Mutating a nanobody against a PemK/MazF family toxin

The target is a PemK/MazF family toxin, or possibly one domain of it, from a type II toxin-antitoxin system in an unclassified Cenarchaeum. Its binding site spans helices, a strand and loops, mixing nonpolar and charged side chains.

Target sequence: MLPFPFYDLQRRKARPAIIMSNDKYNERSEDVVAVPLTSNLWPSEYSMPVTSLDMEYGELVMDSNVRIDKVFSVEKRIISRRIGRVDKKTHTAIRKLLFAFTK

Starting nanobody: QVQLQESGGGLVQAGGSLRLSCAASGSIFDDNRMGWYRQAPGKQRELVAHSWNDGKTRYADSVKGRFTISRDNAKNTVYLQMNSLKPEDTAVYYCNAIIISAERGRAQYWGQGTQVTVSS

Co-folded model of the target and the binder:
């Protein structure tokens, strides 16, 4: 499975996000599509708790909730840096929840 | 609805071992992750270990090499073998389950907790 990068979207107020758009789209577009991470841990059927244990490499500063229901597009140029990558099982779970969200 | 029942906690001397069990009620056919969190007095709840239903596992650095998580999928039961226990392992241990469904989204469940006390 291809790696799934984890980017910090905002250097002044670090709001990490997981890039969900595929490599073909990312290479050809000025934008990527991502799902944000928040410290708000209120559970929902369209969110996924993640911790540093769910990272293939890199570290999460704090336990987070991936908000699949807040999927968004963002310009590549404002992405400050790549923090790491979530592991394949976690990435697959997020993709499955995106599928559930759009049904 | 899934209910989680922990067992196996208790008092043990430092260097000893305990085995925790967590049984989930009902059938779980969707992808799921089961694991253990712990909370010591005055501290926040922290992840100890988890296991996906296909066997992929993760451990907190503080327990690597001492604790082993395992599953019996036929019984919907997850186990935590705790060896070489230290007083700092003293906590309430909570079972957690996350079920991932393409049809229904994510569901999360917690057990009531089981006390583990490690005396010096």
């Amino acid at each position: 499975m291809l790696p799934f990068p984890f980017y910090d979207l905002q250097r002044r107020k670090a709001r990490p996000a997981i890039i969900m758009s595929n490599d073909k789209y990312n290479e050809r577009s000025e934008d990527v599509v991502a799902v944000p991470l928040t410290s708000n841990l209120w559970p929902s059927e369209y969110s996924m708790p993640v911790t540093s244990l769910d990272m293939e490499y890199g570290e999460l500063v704090m336990d987070s909730n991936v908000r699949i229901d807040k999927v968004f597009s963002v310009e590549k140029r404002i992405i400050s840096r790549r923090i790491g990558r979530v592991d394949k099982k976690t990435h697959t779970a997020i993709r499955k929840l995106l599928f559930a969200f759009t049904k | 609805q899934v209910q989680l029942q922990e067992s196996g906690g208790g008092l043990v001397q430092a260097g000893g071992s305990l085995r925790l069990s967590c049984a989930a009620s009902g059938s779980i056919f969707d992808d799921n992750r089961m694991g253990w969190y712990r909370q010591a007095p005055g501290k926040q709840r922290e992840l100890v270990a988890h296991s996906w239903n296909d066997g992929k596992t993760r451990y907190a650095d503080s327990v690597k090499g001492r604790f082993t998580i395992s599953r019996d999928n036929a019984k919907n039961t997850v186990y935590l073998q705790m060896n070489s226990l230290k007083p700092e392992d003293t906590a309430v241990y909570y079972c957690n389950a996350i079920i991932i469904s393409a049809e229904r989204g994510r569901a999360q469940y917690w057990g009531q907790g089981t006390q583990v006390t490690v005396s010096s």

All structures and binding effects here are computed, not measured. Residues are numbered sequentially along each chain rather than by an antibody scheme. Each candidate is made from and compared with the current lead, initially the starting nanobody.

Is predicted binding worse or better with D31S+A102L? Far worse. In the current lead, Asp31 in CDR1 forms a salt bridge with target Lys96, and Ala102 in CDR3 rests against target Phe99. The candidate cannot be placed reliably on the target. Lost charge, added bulk or both could be responsible.

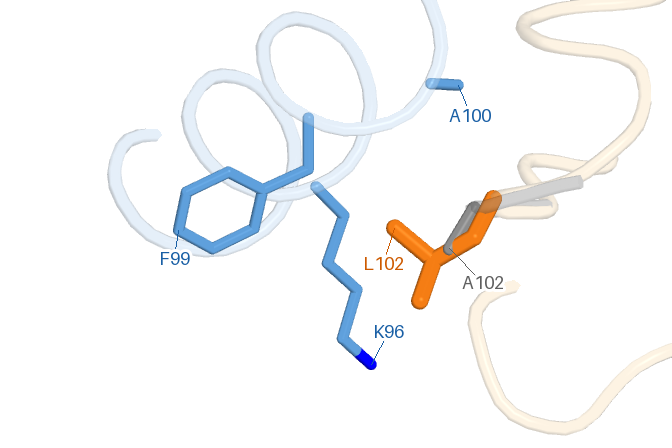
A102L is shown with the old side chain gray, the new one orange, and target Lys96, Phe99 and Ala100 blue. Throughout, dashed lines are the polar contacts of just the one model drawn; only those that persist from model to model count as bonds in the text.

Does N53D improve modelled binding? No, it is a regression. Asn53 in CDR2 has no stable target contact, and the candidate's binding geometry is uncertain, so contacts do not explain the loss.

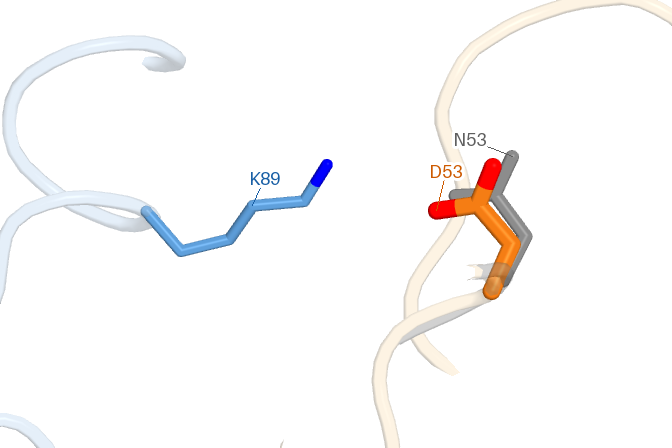
N53D is shown with target Lys89.

How does W52F+E103S change predicted affinity? It probably lowers it greatly. Trp52 in CDR2 lies against target Met48 and Lys89, while Glu103 in CDR3 pairs with target Lys103. No dependable complex emerges, perhaps because of the smaller ring, the missing charge or both.

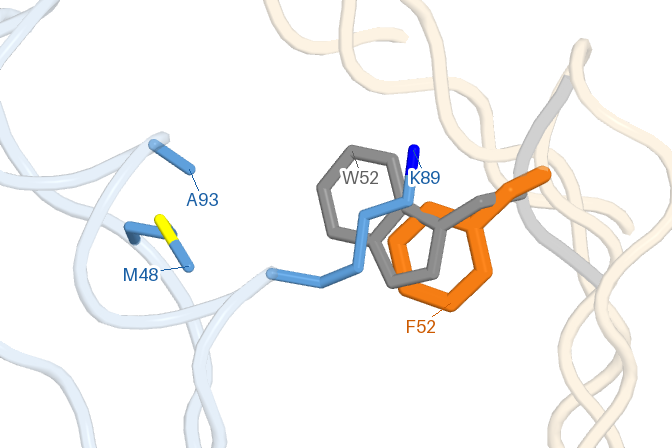
W52F is shown with target Met48, Lys89 and Ala93.

Is D31M+R106N good or bad news for binding? Bad news: predicted binding suffers severely. Methionine cannot replace the salt bridge to target Lys96. Asparagine shortens Arg106 in CDR3, which touches target Glu45 and Leu97 and hydrogen-bonds to the target backbone at Ser44 and Glu45. The new contacts are uncertain, and the two effects cannot be separated.

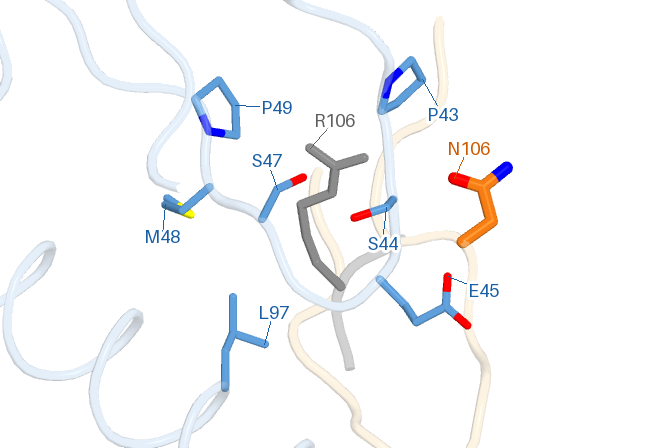
R106N is overlaid on the earlier pose beside target Ser44, Glu45 and Leu97.

Would I100P count as affinity-maturing? No, it sharply erodes predicted affinity. Ile100 in CDR3 nestles against Ala93, Lys96 and Leu97 on a target helix. Proline yields no convincing placement, plausibly because it offers less nonpolar reach and constrains the loop's backbone.

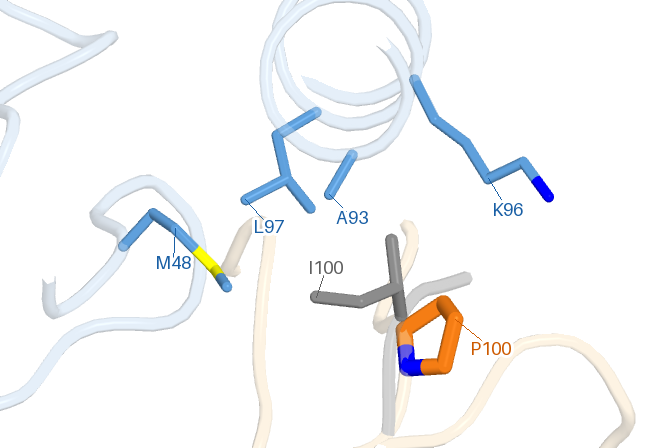
I100P is overlaid on the earlier pose beside target Ala93, Lys96 and Leu97.

Is computed binding worse or better with D54N? Much worse. The binder's Asp54, in CDR2, lies against target Lys89 and forms a salt bridge with it. Asparagine is similar in size but neutral and leaves the complex uncertain, suggesting that the charge matters.

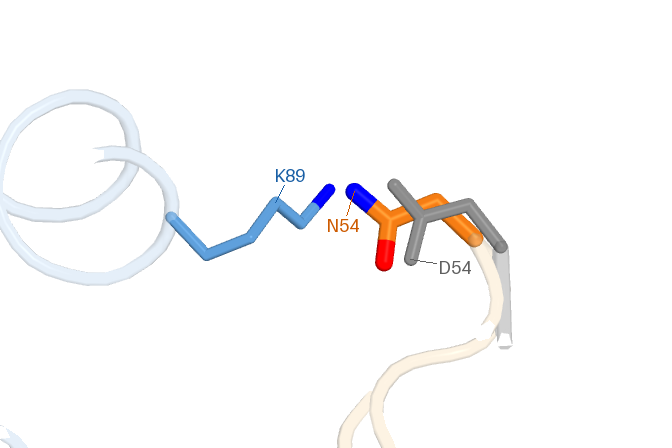
D54N is overlaid on the earlier pose beside target Lys89.

Does D31N represent an improvement? No, a large predicted regression, with no reliable binding geometry. This mutation alone removes the charge that pairs with target Lys96 while roughly preserving shape. That salt bridge therefore seems important, and its loss may also have hurt the Ser31 and Met31 candidates.

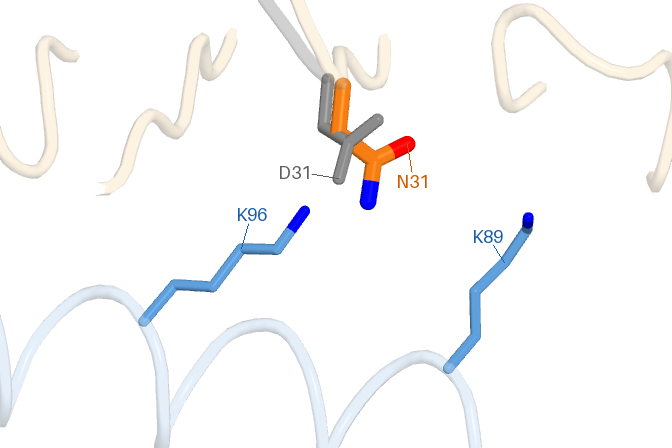
D31N is shown with target Lys89 and Lys96.

How does R33K+K56I change predicted affinity? It probably raises it greatly, and this candidate becomes the current lead. Lys33 in CDR1 keeps arginine's salt bridge to target Asp54. In CDR2, Lys56 touches target Asp87, whereas Ile56 leans on target Lys89. Binder His50 also gains contact with target Leu53, and binder Ile98 and Ile100 with target Met48. Closer packing and less positive charge near Lys89 may help, though neither mutation can be credited alone.

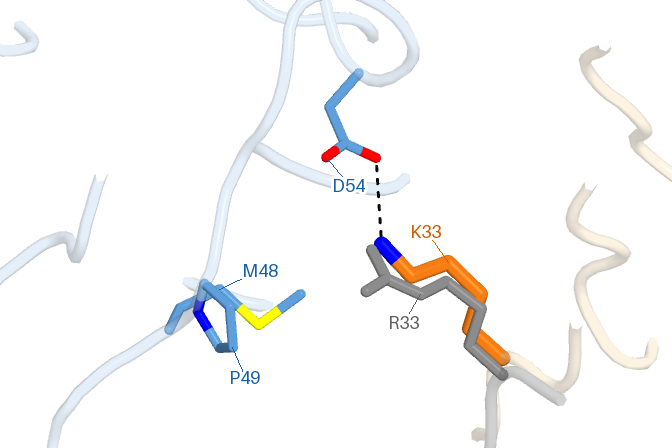
R33K is shown with target Met48, Pro49 and Asp54.

Is R106A good or bad news for binding? Good news: predicted binding rises, and the mutation joins the current lead. Arginine's hydrogen bonds to the target backbone at Ser44 and Ser47 disappear, as does binder Ile98's contact with target Met48. Yet alanine keeps the backbone-to-backbone hydrogen bond with target Glu45 and still touches Glu45 and Leu97. Perhaps confining a long, charged side chain costs more than its hydrogen bonds repay.

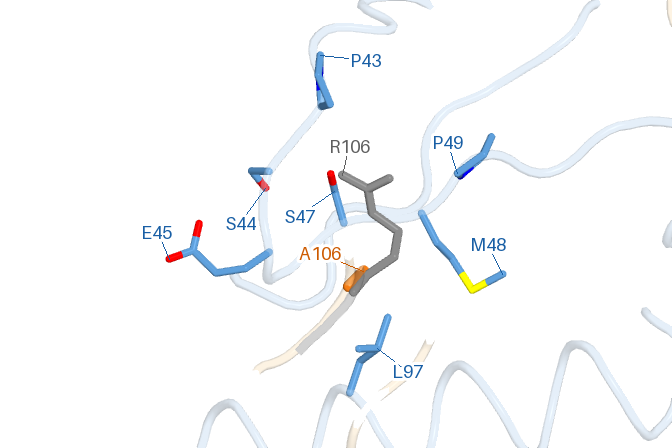
R106A is shown with target Ser44, Glu45, Ser47 and Leu97.

Would A102T count as affinity-maturing? No, predicted affinity stays about flat, and the current lead keeps alanine. Threonine retains the contact with target Phe99 and adds one with target Lys96, so a little extra bulk seems tolerated without being useful.

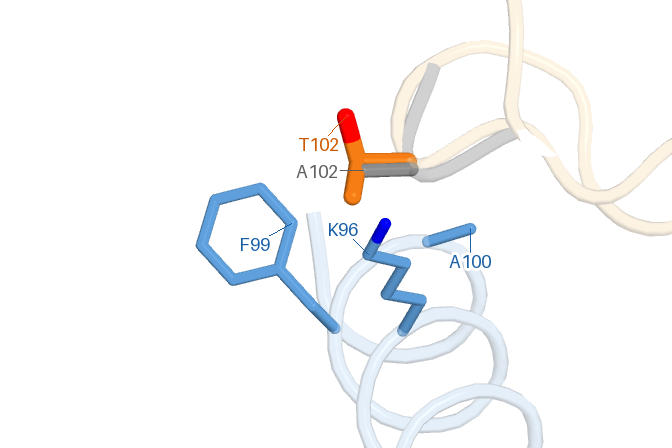
A102T is shown with target Lys96, Phe99 and Ala100.

Is modelled binding worse or better with G105H? Far worse. Gly105 in CDR3 only grazes target Glu45, Tyr46, Leu97 and Ala100. Histidine presses against Glu45, and binder Gln108 gains contact with target Pro49. However, binder Ala106 loses its backbone hydrogen bond to Glu45, and binder Asp54 its packing against target Lys89. Glycine's small size or flexibility probably lets the loop seat closely.

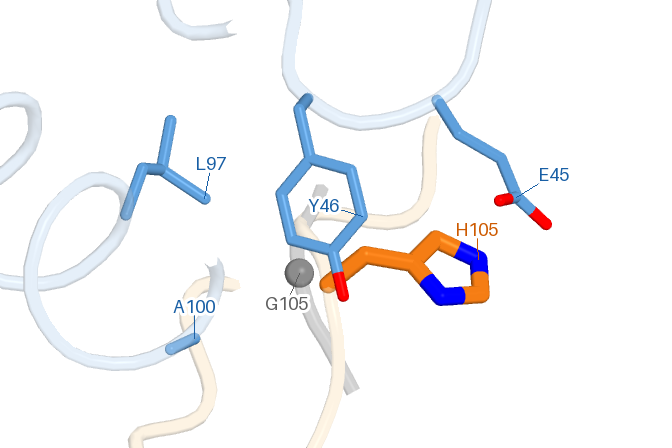
G105H is shown with target Glu45, Tyr46, Leu97 and Ala100.

Does I56D improve predicted binding? No, it is about the same, so isoleucine stays. Aspartate also rests against target Lys89, and binder Arg58 gains a hydrogen bond to the backbone of target Met55. Position 56 apparently does not require a hydrophobic side chain.

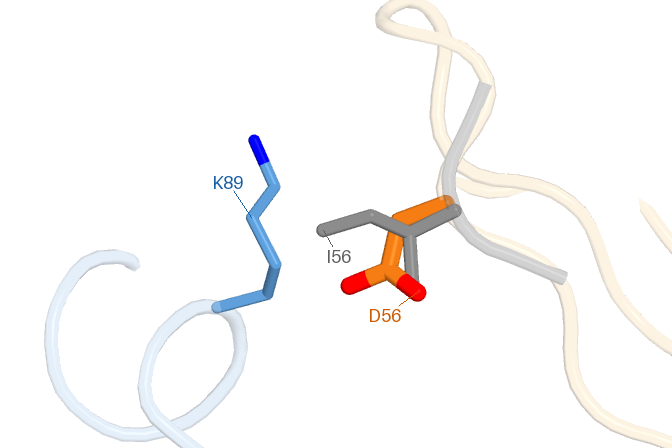
I56D is shown with target Lys89.

How does H50Y change computed affinity? It probably leaves it unchanged, and the current lead stands. His50 in CDR2 touches target Leu53. Tyrosine keeps that contact and adds packing and a hydrogen bond with target Asp54, while the binder's own Asp54 loses its packing against target Lys89. The gain and loss may cancel.

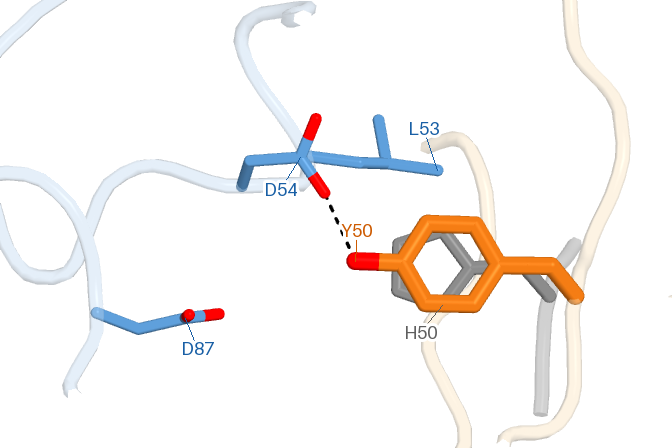
H50Y is shown with target Leu53, Asp54 and Asp87.

Is I100W good or bad news for binding? Bad news: predicted binding falls steeply. Binder Ile100 now fits against target Met48, Ala93, Lys96 and Leu97, whereas tryptophan gives no trustworthy complex. Taken with the proline result, this suggests that the patch requires a particular size and shape as well as nonpolar character.

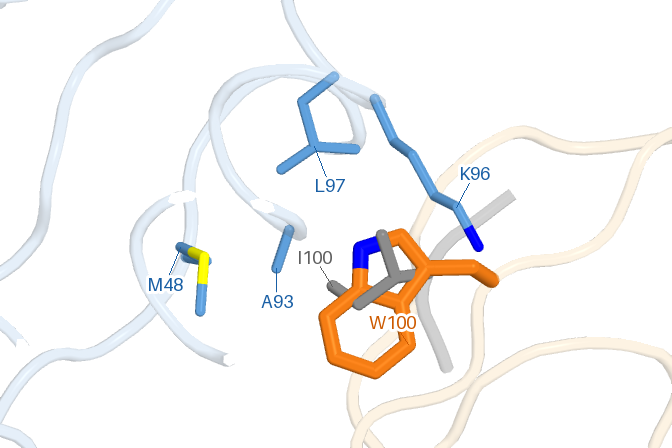
I100W is overlaid on the earlier pose beside target Met48, Ala93, Lys96 and Leu97.

Would D54E+S101F count as affinity-maturing? No, it heavily erodes predicted affinity and leaves the placement unresolved. Glutamate keeps the charge that pairs with target Lys89 but extends its reach. Phenylalanine puts a large ring where Ser101 in CDR3 just brushes target Lys96, Leu97 and Ala100. Either could spoil the fit.

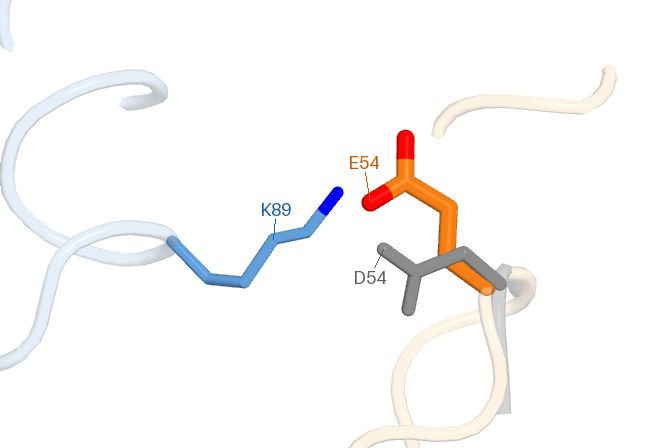
D54E is overlaid on the earlier pose beside target Lys89.

Is predicted binding worse or better with R58Y+Y59A? Much worse. In CDR2, Tyr58 preserves arginine's contact with target Leu53 but replaces its salt bridge to target Asp87 with a hydrogen bond. Position 59 only skims Leu53 before and after. The lost charge pair is a plausible cause, though removing Tyr59 might also unsettle the nanobody itself.

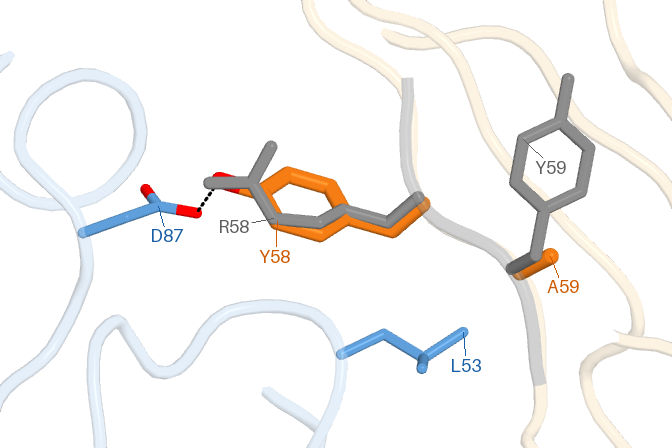
R58Y+Y59A is shown with target Leu53 and Asp87.

Does D31R represent an improvement? No, a large predicted regression, without a dependable complex. Arginine replaces the acidic partner of target Lys96 with a like charge, probably turning attraction into repulsion. This agrees with every other replacement of binder Asp31.

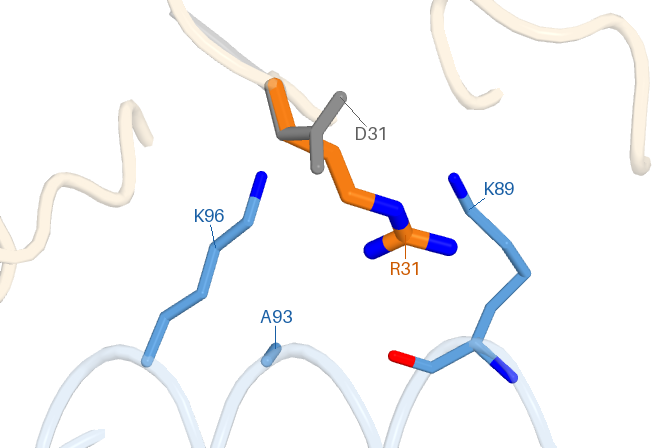
D31R is overlaid on the earlier pose beside target Lys89, Ala93 and Lys96.

How does Q108W change predicted affinity? It probably lowers it, so glutamine stays. Gln108 in CDR3 makes only glancing contact with target Pro43 and Pro49. Tryptophan spreads over target Pro43, Ser47, Met48, Pro49 and Asn65 and hydrogen-bonds to the target backbone at Ser44 and Ser47. These contacts do not explain the decline, and show that touching more of the target need not help.

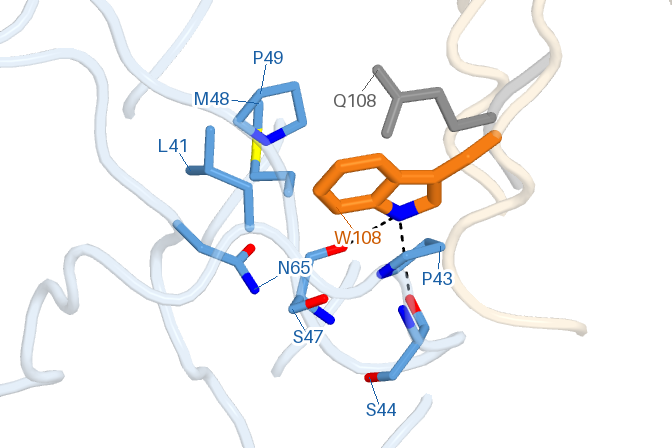
Q108W is shown with target Pro43, Ser44, Ser47, Met48, Pro49 and Asn65.

The best design carries R33K+K56I+R106A. It has a confidently modelled interface and is predicted to bind far better than the starting nanobody.

Final sequence: QVQLQESGGGLVQAGGSLRLSCAASGSIFDDNKMGWYRQAPGKQRELVAHSWNDGITRYADSVKGRFTISRDNAKNTVYLQMNSLKPEDTAVYYCNAIIISAERGAAQYWGQGTQVTVSS

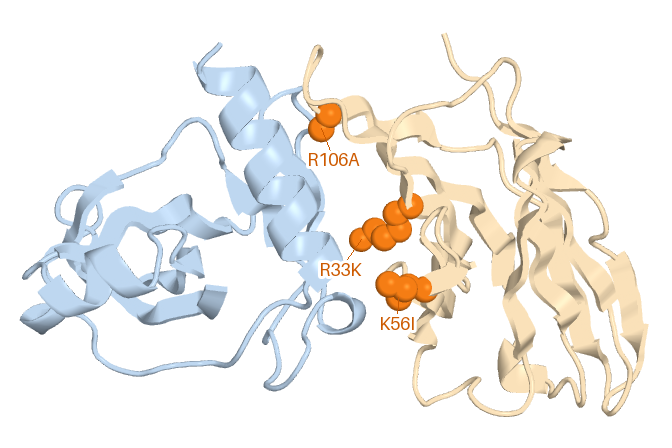
The final complex shows the target in pale blue and the binder in pale orange, with the R33K+K56I+R106A side chains as orange spheres.

The predictions favor a binder that complements this target's charges. The clearest evidence supports aspartates at binder positions 31 and 54, facing target Lys96 and Lys89. Binder Lys33, Arg58 and Glu103 pair with target Asp54, Asp87 and Lys103 respectively, though none is varied alone.

For packing, they favor isoleucine at binder position 100, against target Met48 and the helix bearing Ala93 and Leu97. Binder Leu47 and His50 cover target Leu53, binder Ile98 meets target Pro49, and binder Trp52 lies along target Lys89. Small residues suit the rest of the CDR3 contact: alanine or threonine at 102, glycine at 105, and alanine at 106, whose backbone bonds to target Glu45. Binder position 50 accepts histidine or tyrosine, and 56 accepts isoleucine or aspartate.

In the binder, the predictions argue against neutralizing Asp31 or Asp54, reversing the charge at 31, or placing aspartate at 53, proline or tryptophan at 100, histidine at 105 or tryptophan at 108.